# Nanobody variants against a bacterial Cro/CI family regulator

The target is a bacterial transcriptional regulator of the Cro/CI family: MESNISMQDVSKRLSRNLYMMMGTPREDTKKIWKVSELSKASGVTPCVISRIKNDTEGKEKPTIETVVKLAKALNVDPAELLK

The starting binder is a 126-residue nanobody: QVQLQESGGGLVQPGGSLRLSCAASGFTFSDHLMYWVRQAPEKGLEWVSTIIFIGDSTYYKDSVKGRFTVSRDNAKNTLYLQMNSLKPEDAAQYYCAKPGYLDDSVLTIEEAIKYRGQGTQVTVSS

Computed backbone of the complex, before any changes:
């Protein structure tokens, strides 16, 4: 199968994956990620996180640096955010 | 109308195995994360596992890691939980669950769940 992925498609995937990964309860706190907590853990501003999280139409163009920062804080491979 | 129906529970001895199934309908199953949660009489609702829509990203409560495996078959709209090496503390009513919208006001698994089925009972006895 050949992939025909657009920039918009990748941005939608990032948005959905970030949203869903933030929706996984952490074992130690039993809580889902707040934007403020992920911001502190990743160094990405709350505004940028919220924009990505809410980017249902794939209009944001976050940097590779932002993706890596978020992935490190969530303890996932950056590729998982983009699948 | 979202519908979830769990099955596959039963009575097993410690160390035994069960495979739970959850039939889903009324939504685009492949587009949603799904949870397995459980409830014992002395406890509130306890998160067990999360699976993200493509089936490759799975998350588990620490006490079940290595023993439980969540999976999904998007073609059959079915969620599974393979439970191995069952312990008495795993005995509970097990539910598959679908979240509603997860904004910053949602902090706990109880708050996140909008839909769940009737559950299936897992009993572990010596």
């Amino acid at each position: 199968m050949e992939s025909n992925i657009s920039m918009q498609d990748v941005s939608k995937r990032l948005s959905r994956n970030l949203y869903m990964m933030m929706g996984t309860p952490r074992e130690d706190t039993k809580k889902i990620w707040k934007v403020s907590e992920l911001s502190k853990a990743s160094g990405v501003t709350p505004c940028v996180i919220s924009r990505i999280k809410n980017d249902t139409e794939g209009k944001e163009k976050p940097t590779i640096e932002t993706v890596v920062k978020l992935a490190k804080a969530l303890n996932v491979d950056p590729a998982e955010l983009l699948k | 109308q979202v519908q979830l129906q769990e099955s596959g529970g039963g009575l097993v001895q410690p160390g035994g195995s069960l495979r739970l199934s959850c039939a889903a309908s009324g939504f685009t199953f492949s587009d949603h994360l799904m949870y397995w949660v459980r409830q014992a009489p002395e406890k509130g609702l306890e998160w067990v596992s999360t699976i993200i829509f493509i089936g490759d990203s799975t998350y588990y409560k620490d006490s079940v890691k290595g023993r439980f495996t969540v999976s999904r078959d998007n073609a059959k709209n079915t969620l599974y939980l393979q439970m191995n090496s069952l312990k008495p503390e795993d005995a509970a009513q097990y539910y598959c669950a679908k979240p509603g919208y997860l904004d910053d006001s949602v902090l706990t698994i109880e708050e996140a769940i909008k839909y769940r089925g009737q559950g299936t009972q897992v009993t572990v006895s010596s």

The site centers on a helical stretch of the target that carries basic K12, R13 and R16, polar N17, and the largely hydrophobic Y19, M20 and M21. It continues past G23 through a loop containing T24, P25, I32 and K34, then into a helix at V35 and S36.

Every structure and outcome here is computed, and none comes from a binding experiment. Each variant is compared with the parent, meaning the best design so far. Substitutions are always in the nanobody, whose binding loops are CDR1, CDR2 and CDR3. Numbering runs sequentially along each chain and follows no antibody scheme.

1. What does L107->I in CDR3 do? Prediction: affinity is expected to stay about the same. Neither the starting design nor this variant can be placed reliably on the target, so there are no contacts to compare. The starting design remains the parent.

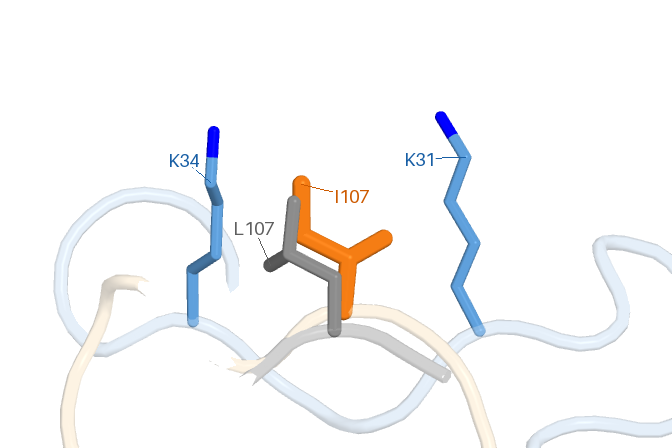
L107->I near target K31 and K34, with the old side chain in gray, the new one in orange and target residues in blue. The close-ups each come from a single predicted structure, whose polar contacts are dashed; the discussion ignores those that don't recur across predictions.

2. What about T50->Y in CDR2, together with G100->M and Y101->F in CDR3? Prediction: the combination is expected to hurt. It adds bulk at two positions and removes a hydroxyl at the third, but with the binding geometry uncertain before and after, no contact explains the result.

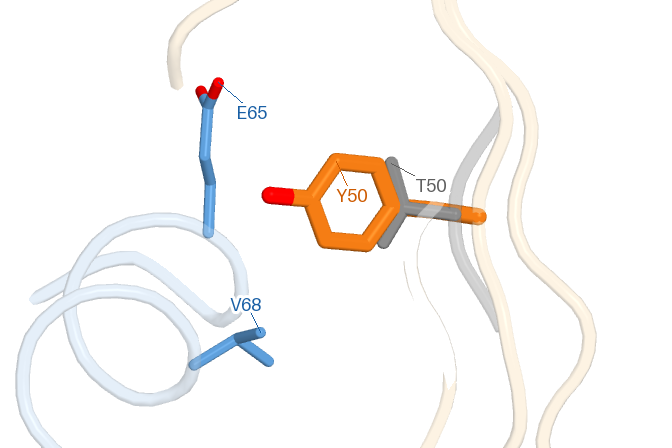
T50->Y with target E65 and V68, the old binder laid onto the new pose.

3. How does V106->L in CDR3 fare? Prediction: it is expected to reduce affinity. Leucine keeps the position hydrophobic and adds a carbon. Neither design settles into a dependable arrangement, so the cause is unclear.

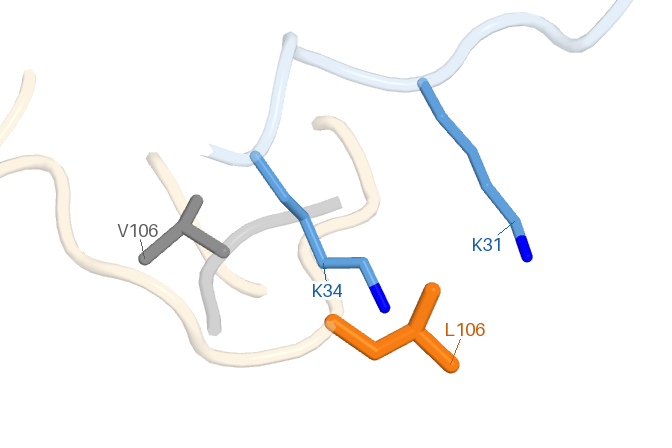
V106->L with target K31 and K34, the old binder superimposed on the new pose.

4. What follows from L33->N and Y35->I in CDR1, plus Y101->W in CDR3? Prediction: together they are predicted to destabilize the complex. Polarity and size change at once, and without a trustworthy pose the loss cannot be traced to any one substitution.

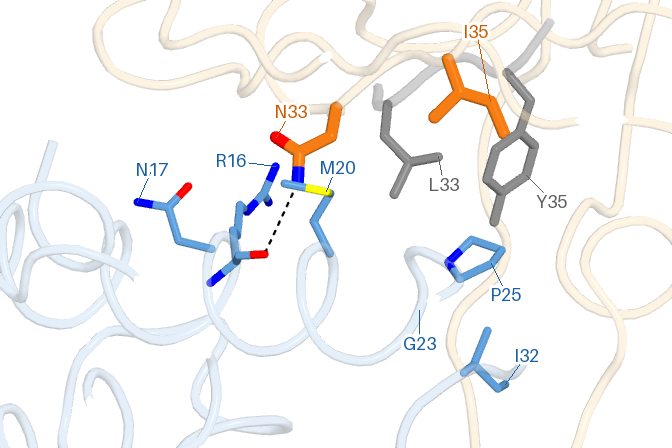
L33->N and Y35->I with target R16, N17, M20, G23, P25 and I32.

5. What does T50->Y do alone? Prediction: it is expected to hurt. Replacing the small threonine with an aromatic ring is therefore unfavorable even without the CDR3 substitutions of variant 2, although the placement is still too uncertain to show why.

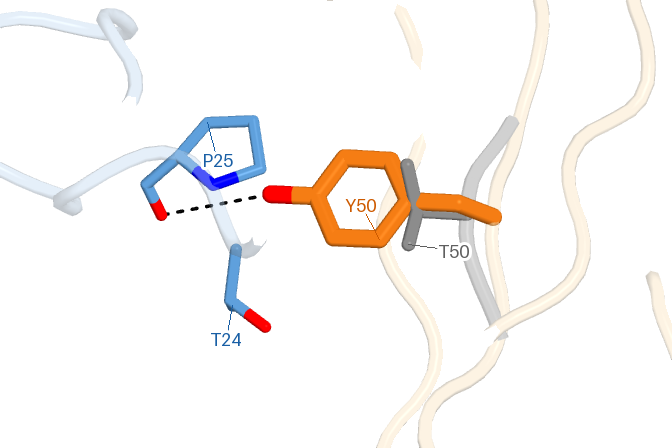
T50->Y with target T24 and P25, the old binder overlaid on the new pose.

6. What happens with L107->S in CDR3? Prediction: it is predicted to stabilize the complex. The nanobody now takes a well-defined pose, in which the backbone of S107 hydrogen-bonds to the backbone of target I32. The serine side chain does not make that bond, so its effect is probably indirect: a small, polar residue may let the two backbones meet more easily than leucine or isoleucine does. This variant becomes the parent.

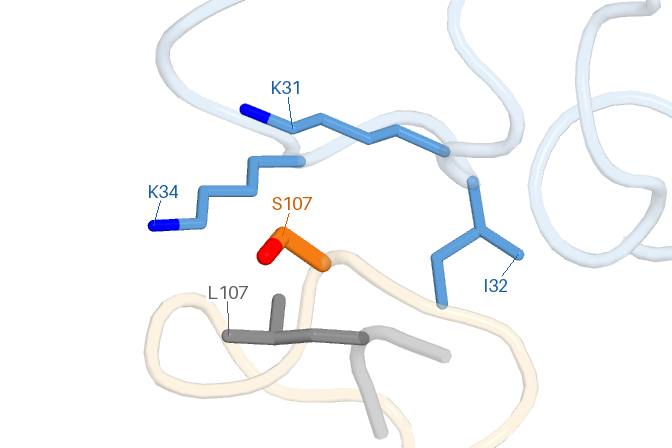
L107->S beside target K31, I32 and K34.

7. Does S57->R in CDR2 change anything? Prediction: affinity is expected to be essentially unchanged. Serine hydrogen-bonds to target R16 and rests against target M20, while arginine keeps only the M20 contact. The bond from binder T50 to target T24 also disappears. The contacts do not explain why these losses cost so little, and the parent keeps S57.

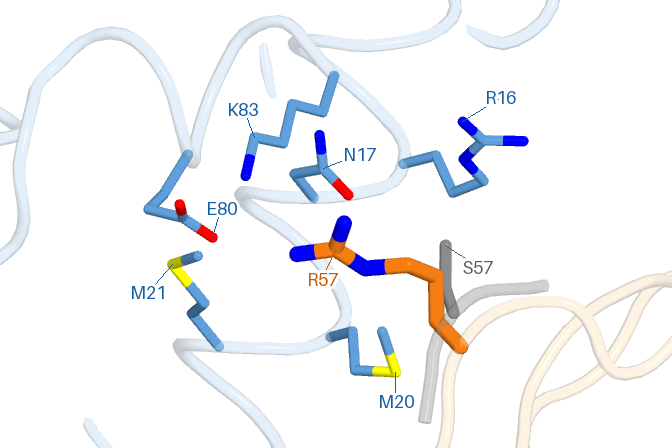
S57->R with target R16, N17, M20, M21, E80 and K83.

8. How do Y35->H in CDR1 and T50->Y and Y59->F in CDR2 act together? Prediction: they are expected to reduce affinity sharply. In the parent, Y35 hydrogen-bonds to the backbone of target G23, T50 hydrogen-bonds to target T24, and Y59 lies against target M20 and T24. The variant has no reliable pose. Histidine may be too short to reach G23, and tyrosine at 50 may crowd the target loop, but their shares of the loss cannot be separated.

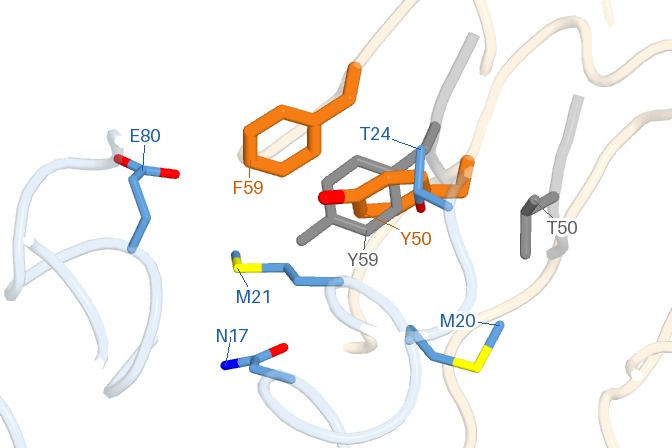
Y59->F and T50->Y with target N17, M20, M21, T24 and E80.

9. What comes of L33->T and Y35->N in CDR1, with S107->D in CDR3? Prediction: the set is predicted to destabilize the complex severely. The parent has L33 against target Y19, Y35 bonded to target G23 and S107 paired with target I32, whereas the variant cannot be placed with confidence. Shorter, more polar CDR1 side chains may cover the helix poorly, though the new charge at 107 could also contribute.

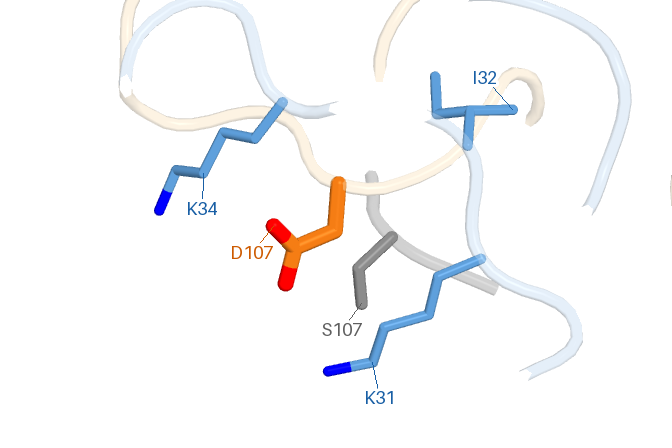
S107->D near target K31, I32 and K34.

10. What is the effect of D104->L in CDR3? Prediction: it is expected to hurt badly. The aspartate hydrogen-bonds to the backbone of target V35 and S36 and to the S36 side chain, while its own backbone bonds to target K34. With leucine, the defined pose is lost. A carboxylate suits the exposed backbone NH groups at the start of a helix, and leucine's side chain cannot accept hydrogen bonds, which probably explains the drop.

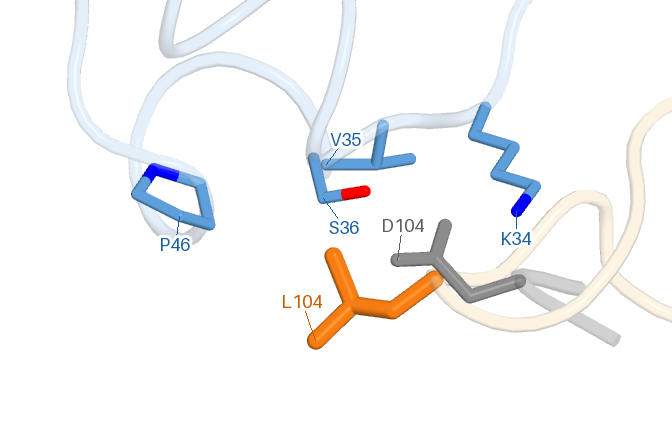
D104->L with target K34, V35, S36 and P46.

11. How does I109->V in CDR3 compare with the parent? Prediction: it is expected to enhance affinity. Both side chains sit against target P25, but the pose shifts. Binder L33 gains contact with target M20 and G23, and binder F53 with M20. In exchange, binder W47 and T50 lose their interactions with target T24, and binder I52 leaves target R16. Removing a methyl group may let the nanobody settle better over the hydrophobic part of the helix. V109 joins S107 in the new parent.

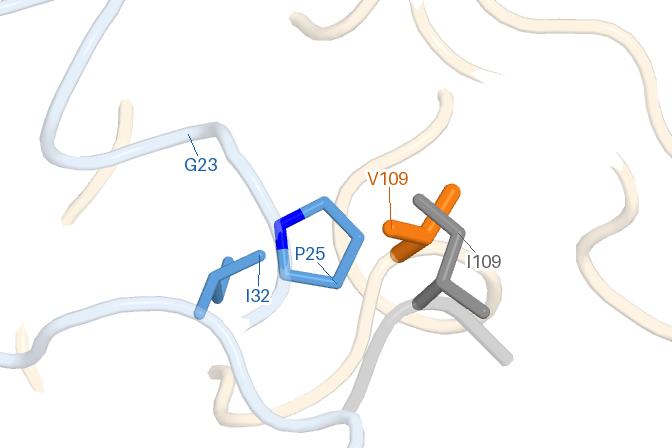
I109->V beside target G23, P25 and I32.

12. What if CDR3 takes Y101->L, D104->S and S107->I? Prediction: they are expected to reduce affinity greatly. In the parent, Y101 touches and hydrogen-bonds to target N54, D104 holds target K34 through S36, and S107 pairs with target I32. No dependable pose remains afterward. Variants 6 and 10 make the changes at 107 and 104 plausible causes, but neither is isolated here.

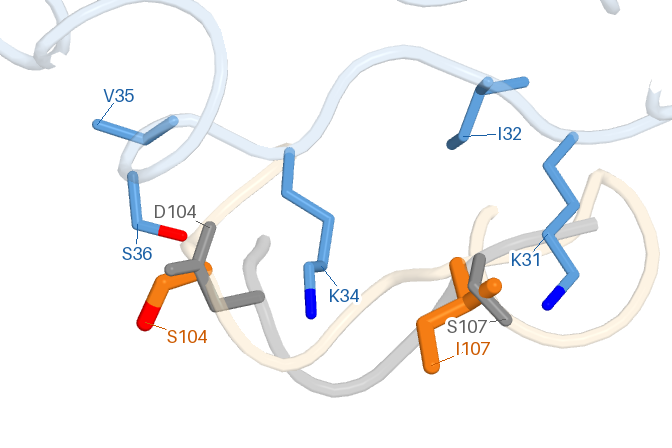
D104->S and S107->I with target K31, I32, K34, V35 and S36.

13. What does I54->F in CDR2 do? Prediction: it is predicted to destabilize the complex. Isoleucine nestles against target N17 and M21, while phenylalanine finds no consistent contact with the target. With the neighboring binder residues as they are, the larger, rigid ring apparently cannot use the same spot.

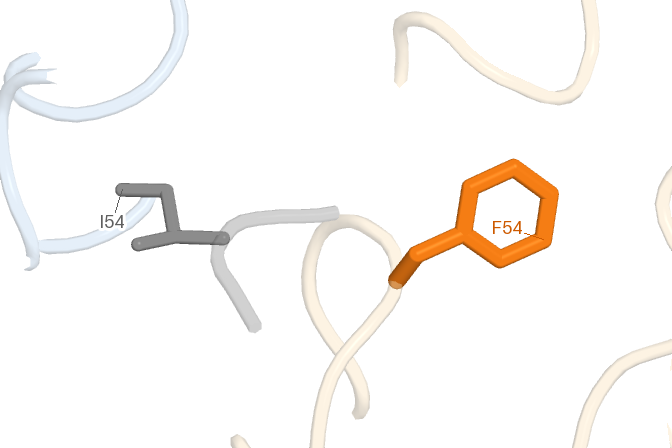
I54->F with the old binder laid onto the new pose and no target residue close enough to draw.

14. How does L33->N in CDR1 fare by itself? Prediction: it is expected to hurt a great deal. Leucine covers target Y19, M20 and G23, and with asparagine the placement becomes uncertain. The two side chains are similar in size, so the likely problem is a polar amide facing a hydrophobic surface.

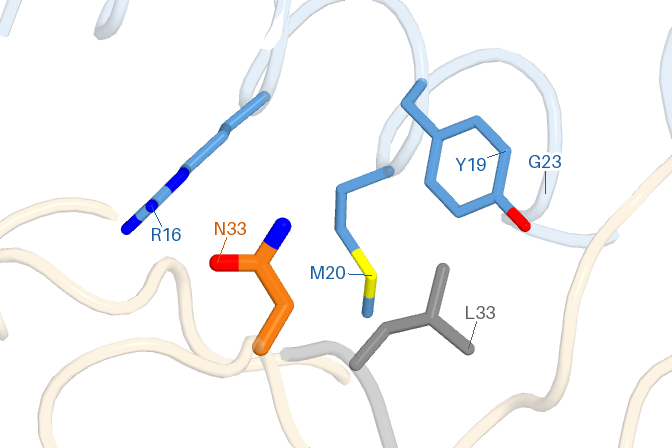
L33->N with target R16, Y19, M20 and G23.

15. What about L33->V in CDR1, with P99->R and S107->L in CDR3? Prediction: these are predicted to destabilize the complex strongly. The parent's L33 and P99 both lean on target Y19, the P99 backbone hydrogen-bonds to it, and S107 pairs with target I32. The variant has no clear binding geometry. Shorter reach at 33, a long charged residue in place of proline, and the return of leucine at 107 could each play a part.

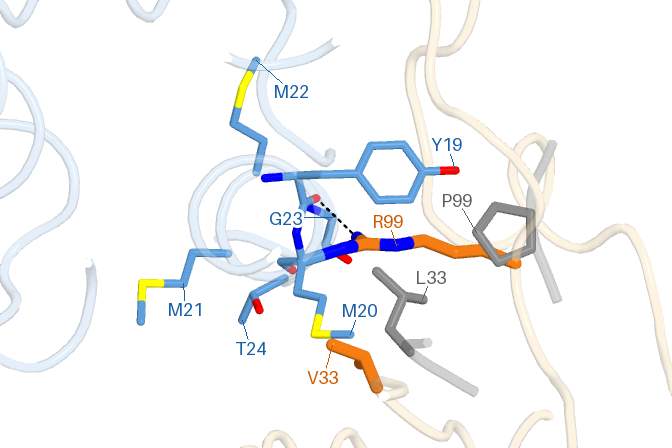
P99->R and L33->V with target Y19 through T24.

16. What happens with G100->W in CDR3? Prediction: it is expected to reduce affinity steeply. The glycine backbone hydrogen-bonds to target Y19, whereas tryptophan makes no lasting target contact, and binder I54 also loses touch with target M21. In this parent, the loop may depend on glycine's small size or backbone flexibility.

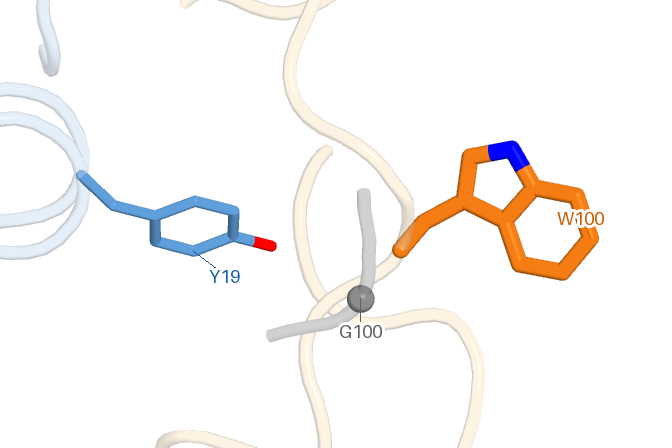
G100->W near target Y19.

17. What results from D31->L in CDR1, with T50->D and Y59->T in CDR2? Prediction: the trio is expected to hurt. D31 forms a salt bridge with target R16, while leucine only grazes R16 and M20. Y59 rests on target T24, which threonine hardly reaches, and position 50 stays at the fringe of target T24 and P25. Losing the charge pair and the aromatic packing offers a reasonable joint explanation.

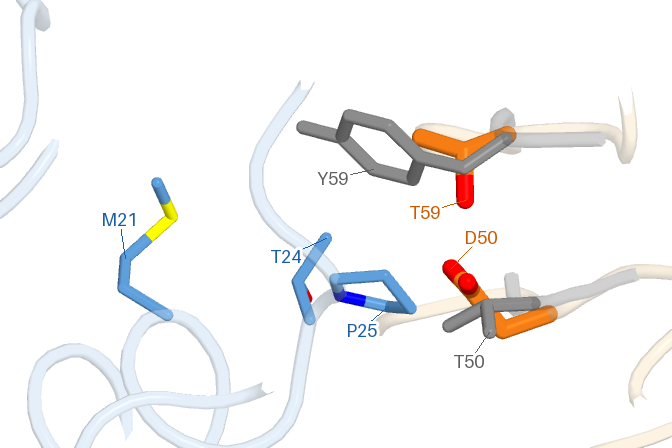
Y59->T and T50->D with target M21, T24 and P25.

18. What does I52->L in CDR2 do? Prediction: it is predicted to destabilize the complex greatly. Both isomers contact target M20, but binder I54 comes away from target N17 and M21, and binder D104 loses its backbone bond to target K34. Moving the side chain's branch point may disturb how the whole nanobody sits.

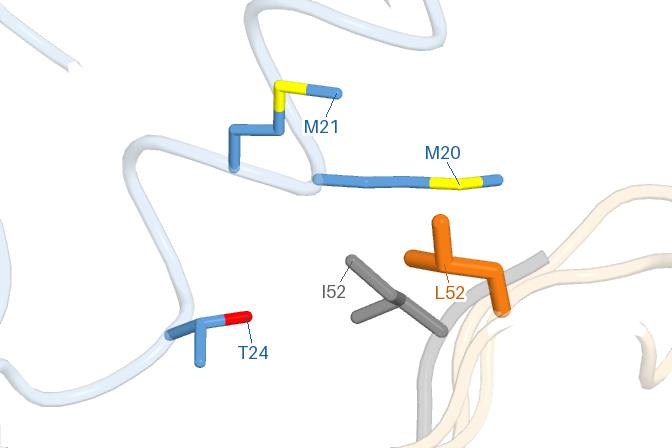
I52->L beside target M20, M21 and T24.

19. What if CDR2 takes I52->N, F53->G and I54->F? Prediction: together they are expected to enhance affinity greatly. The pose shifts, and N52 keeps isoleucine's contact with target M20 while adding a hydrogen bond to target N17. F53 lies against target R16 and M20 in the parent, whereas G53 only brushes R16. Position 54 moves from target N17 and M21 to K12, R13 and R16, whose long, positively charged side chains can suit an aromatic ring. Elsewhere, the binder's S30 backbone gains a bond to target R16, and binder D31 touches target T56 while approaching the similarly charged E57. The losses are binder L33's contact with target G23, binder D62's salt bridge with target K30, and binder G100's bond to target Y19. Since I54->F alone is unfavorable, its new neighbors may give the ring freedom to reach a different surface, but the credit belongs to the set. All three substitutions are kept.

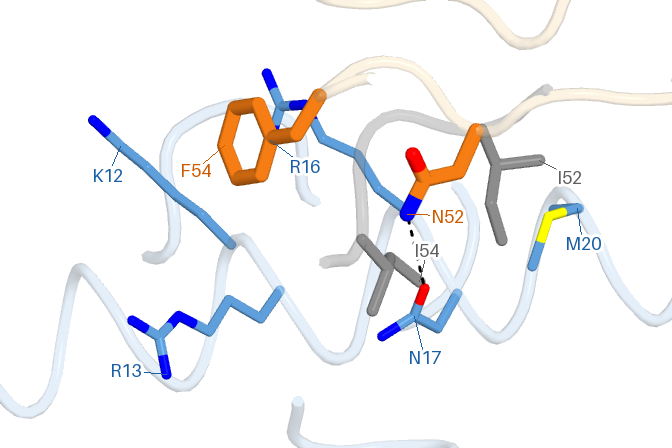
I54->F and I52->N with target K12, R13, R16, N17 and M20, the old binder laid onto the new pose.

Variant 19 is the best design overall, carrying I52->N, F53->G, I54->F, L107->S and I109->V. It has a confidently modelled interface and is predicted to bind far better than the starting design.

Its sequence is: QVQLQESGGGLVQPGGSLRLSCAASGFTFSDHLMYWVRQAPEKGLEWVSTINGFGDSTYYKDSVKGRFTVSRDNAKNTLYLQMNSLKPEDAAQYYCAKPGYLDDSVSTVEEAIKYRGQGTQVTVSS

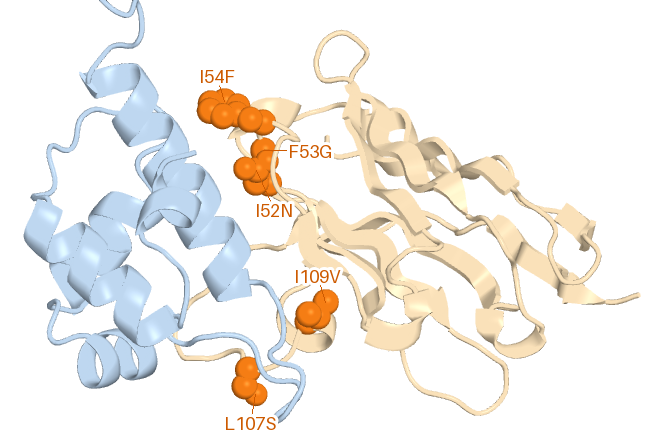
The whole final complex, with the target in pale blue, the binder in pale orange and the side chains that differ from the start as orange spheres.

## What this target wants from a binder

The predictions favor hydrophobic cover over target Y19 and M20, with hydrogen bonds around it. Binder L33 is central to that cover, joined by L102 on Y19 and Y59 on M20. Nearby, binder Y35 bonds to the backbone of target G23 and a small T50 bonds to target T24. Binder W47 and V109 meet target P25, with valine preferred to isoleucine at 109.

In CDR3, they favor residues that engage the target's backbone: aspartate at 104 for target K34 through S36, and serine at 107, where the main chain pairs with target I32. At the basic end of the target helix, they favor an acidic D31 opposite target R16, along with binder N52, G53 and F54 taken as a unit.

The predictions argue against asparagine at binder position 33, leucine at 104, large hydrophobic residues at 107, and bulky aromatics at 50 or 100. They also disfavor leucine at 52, and phenylalanine at 54 without the accompanying changes at 52 and 53, so that stretch of CDR2 is best designed as a whole.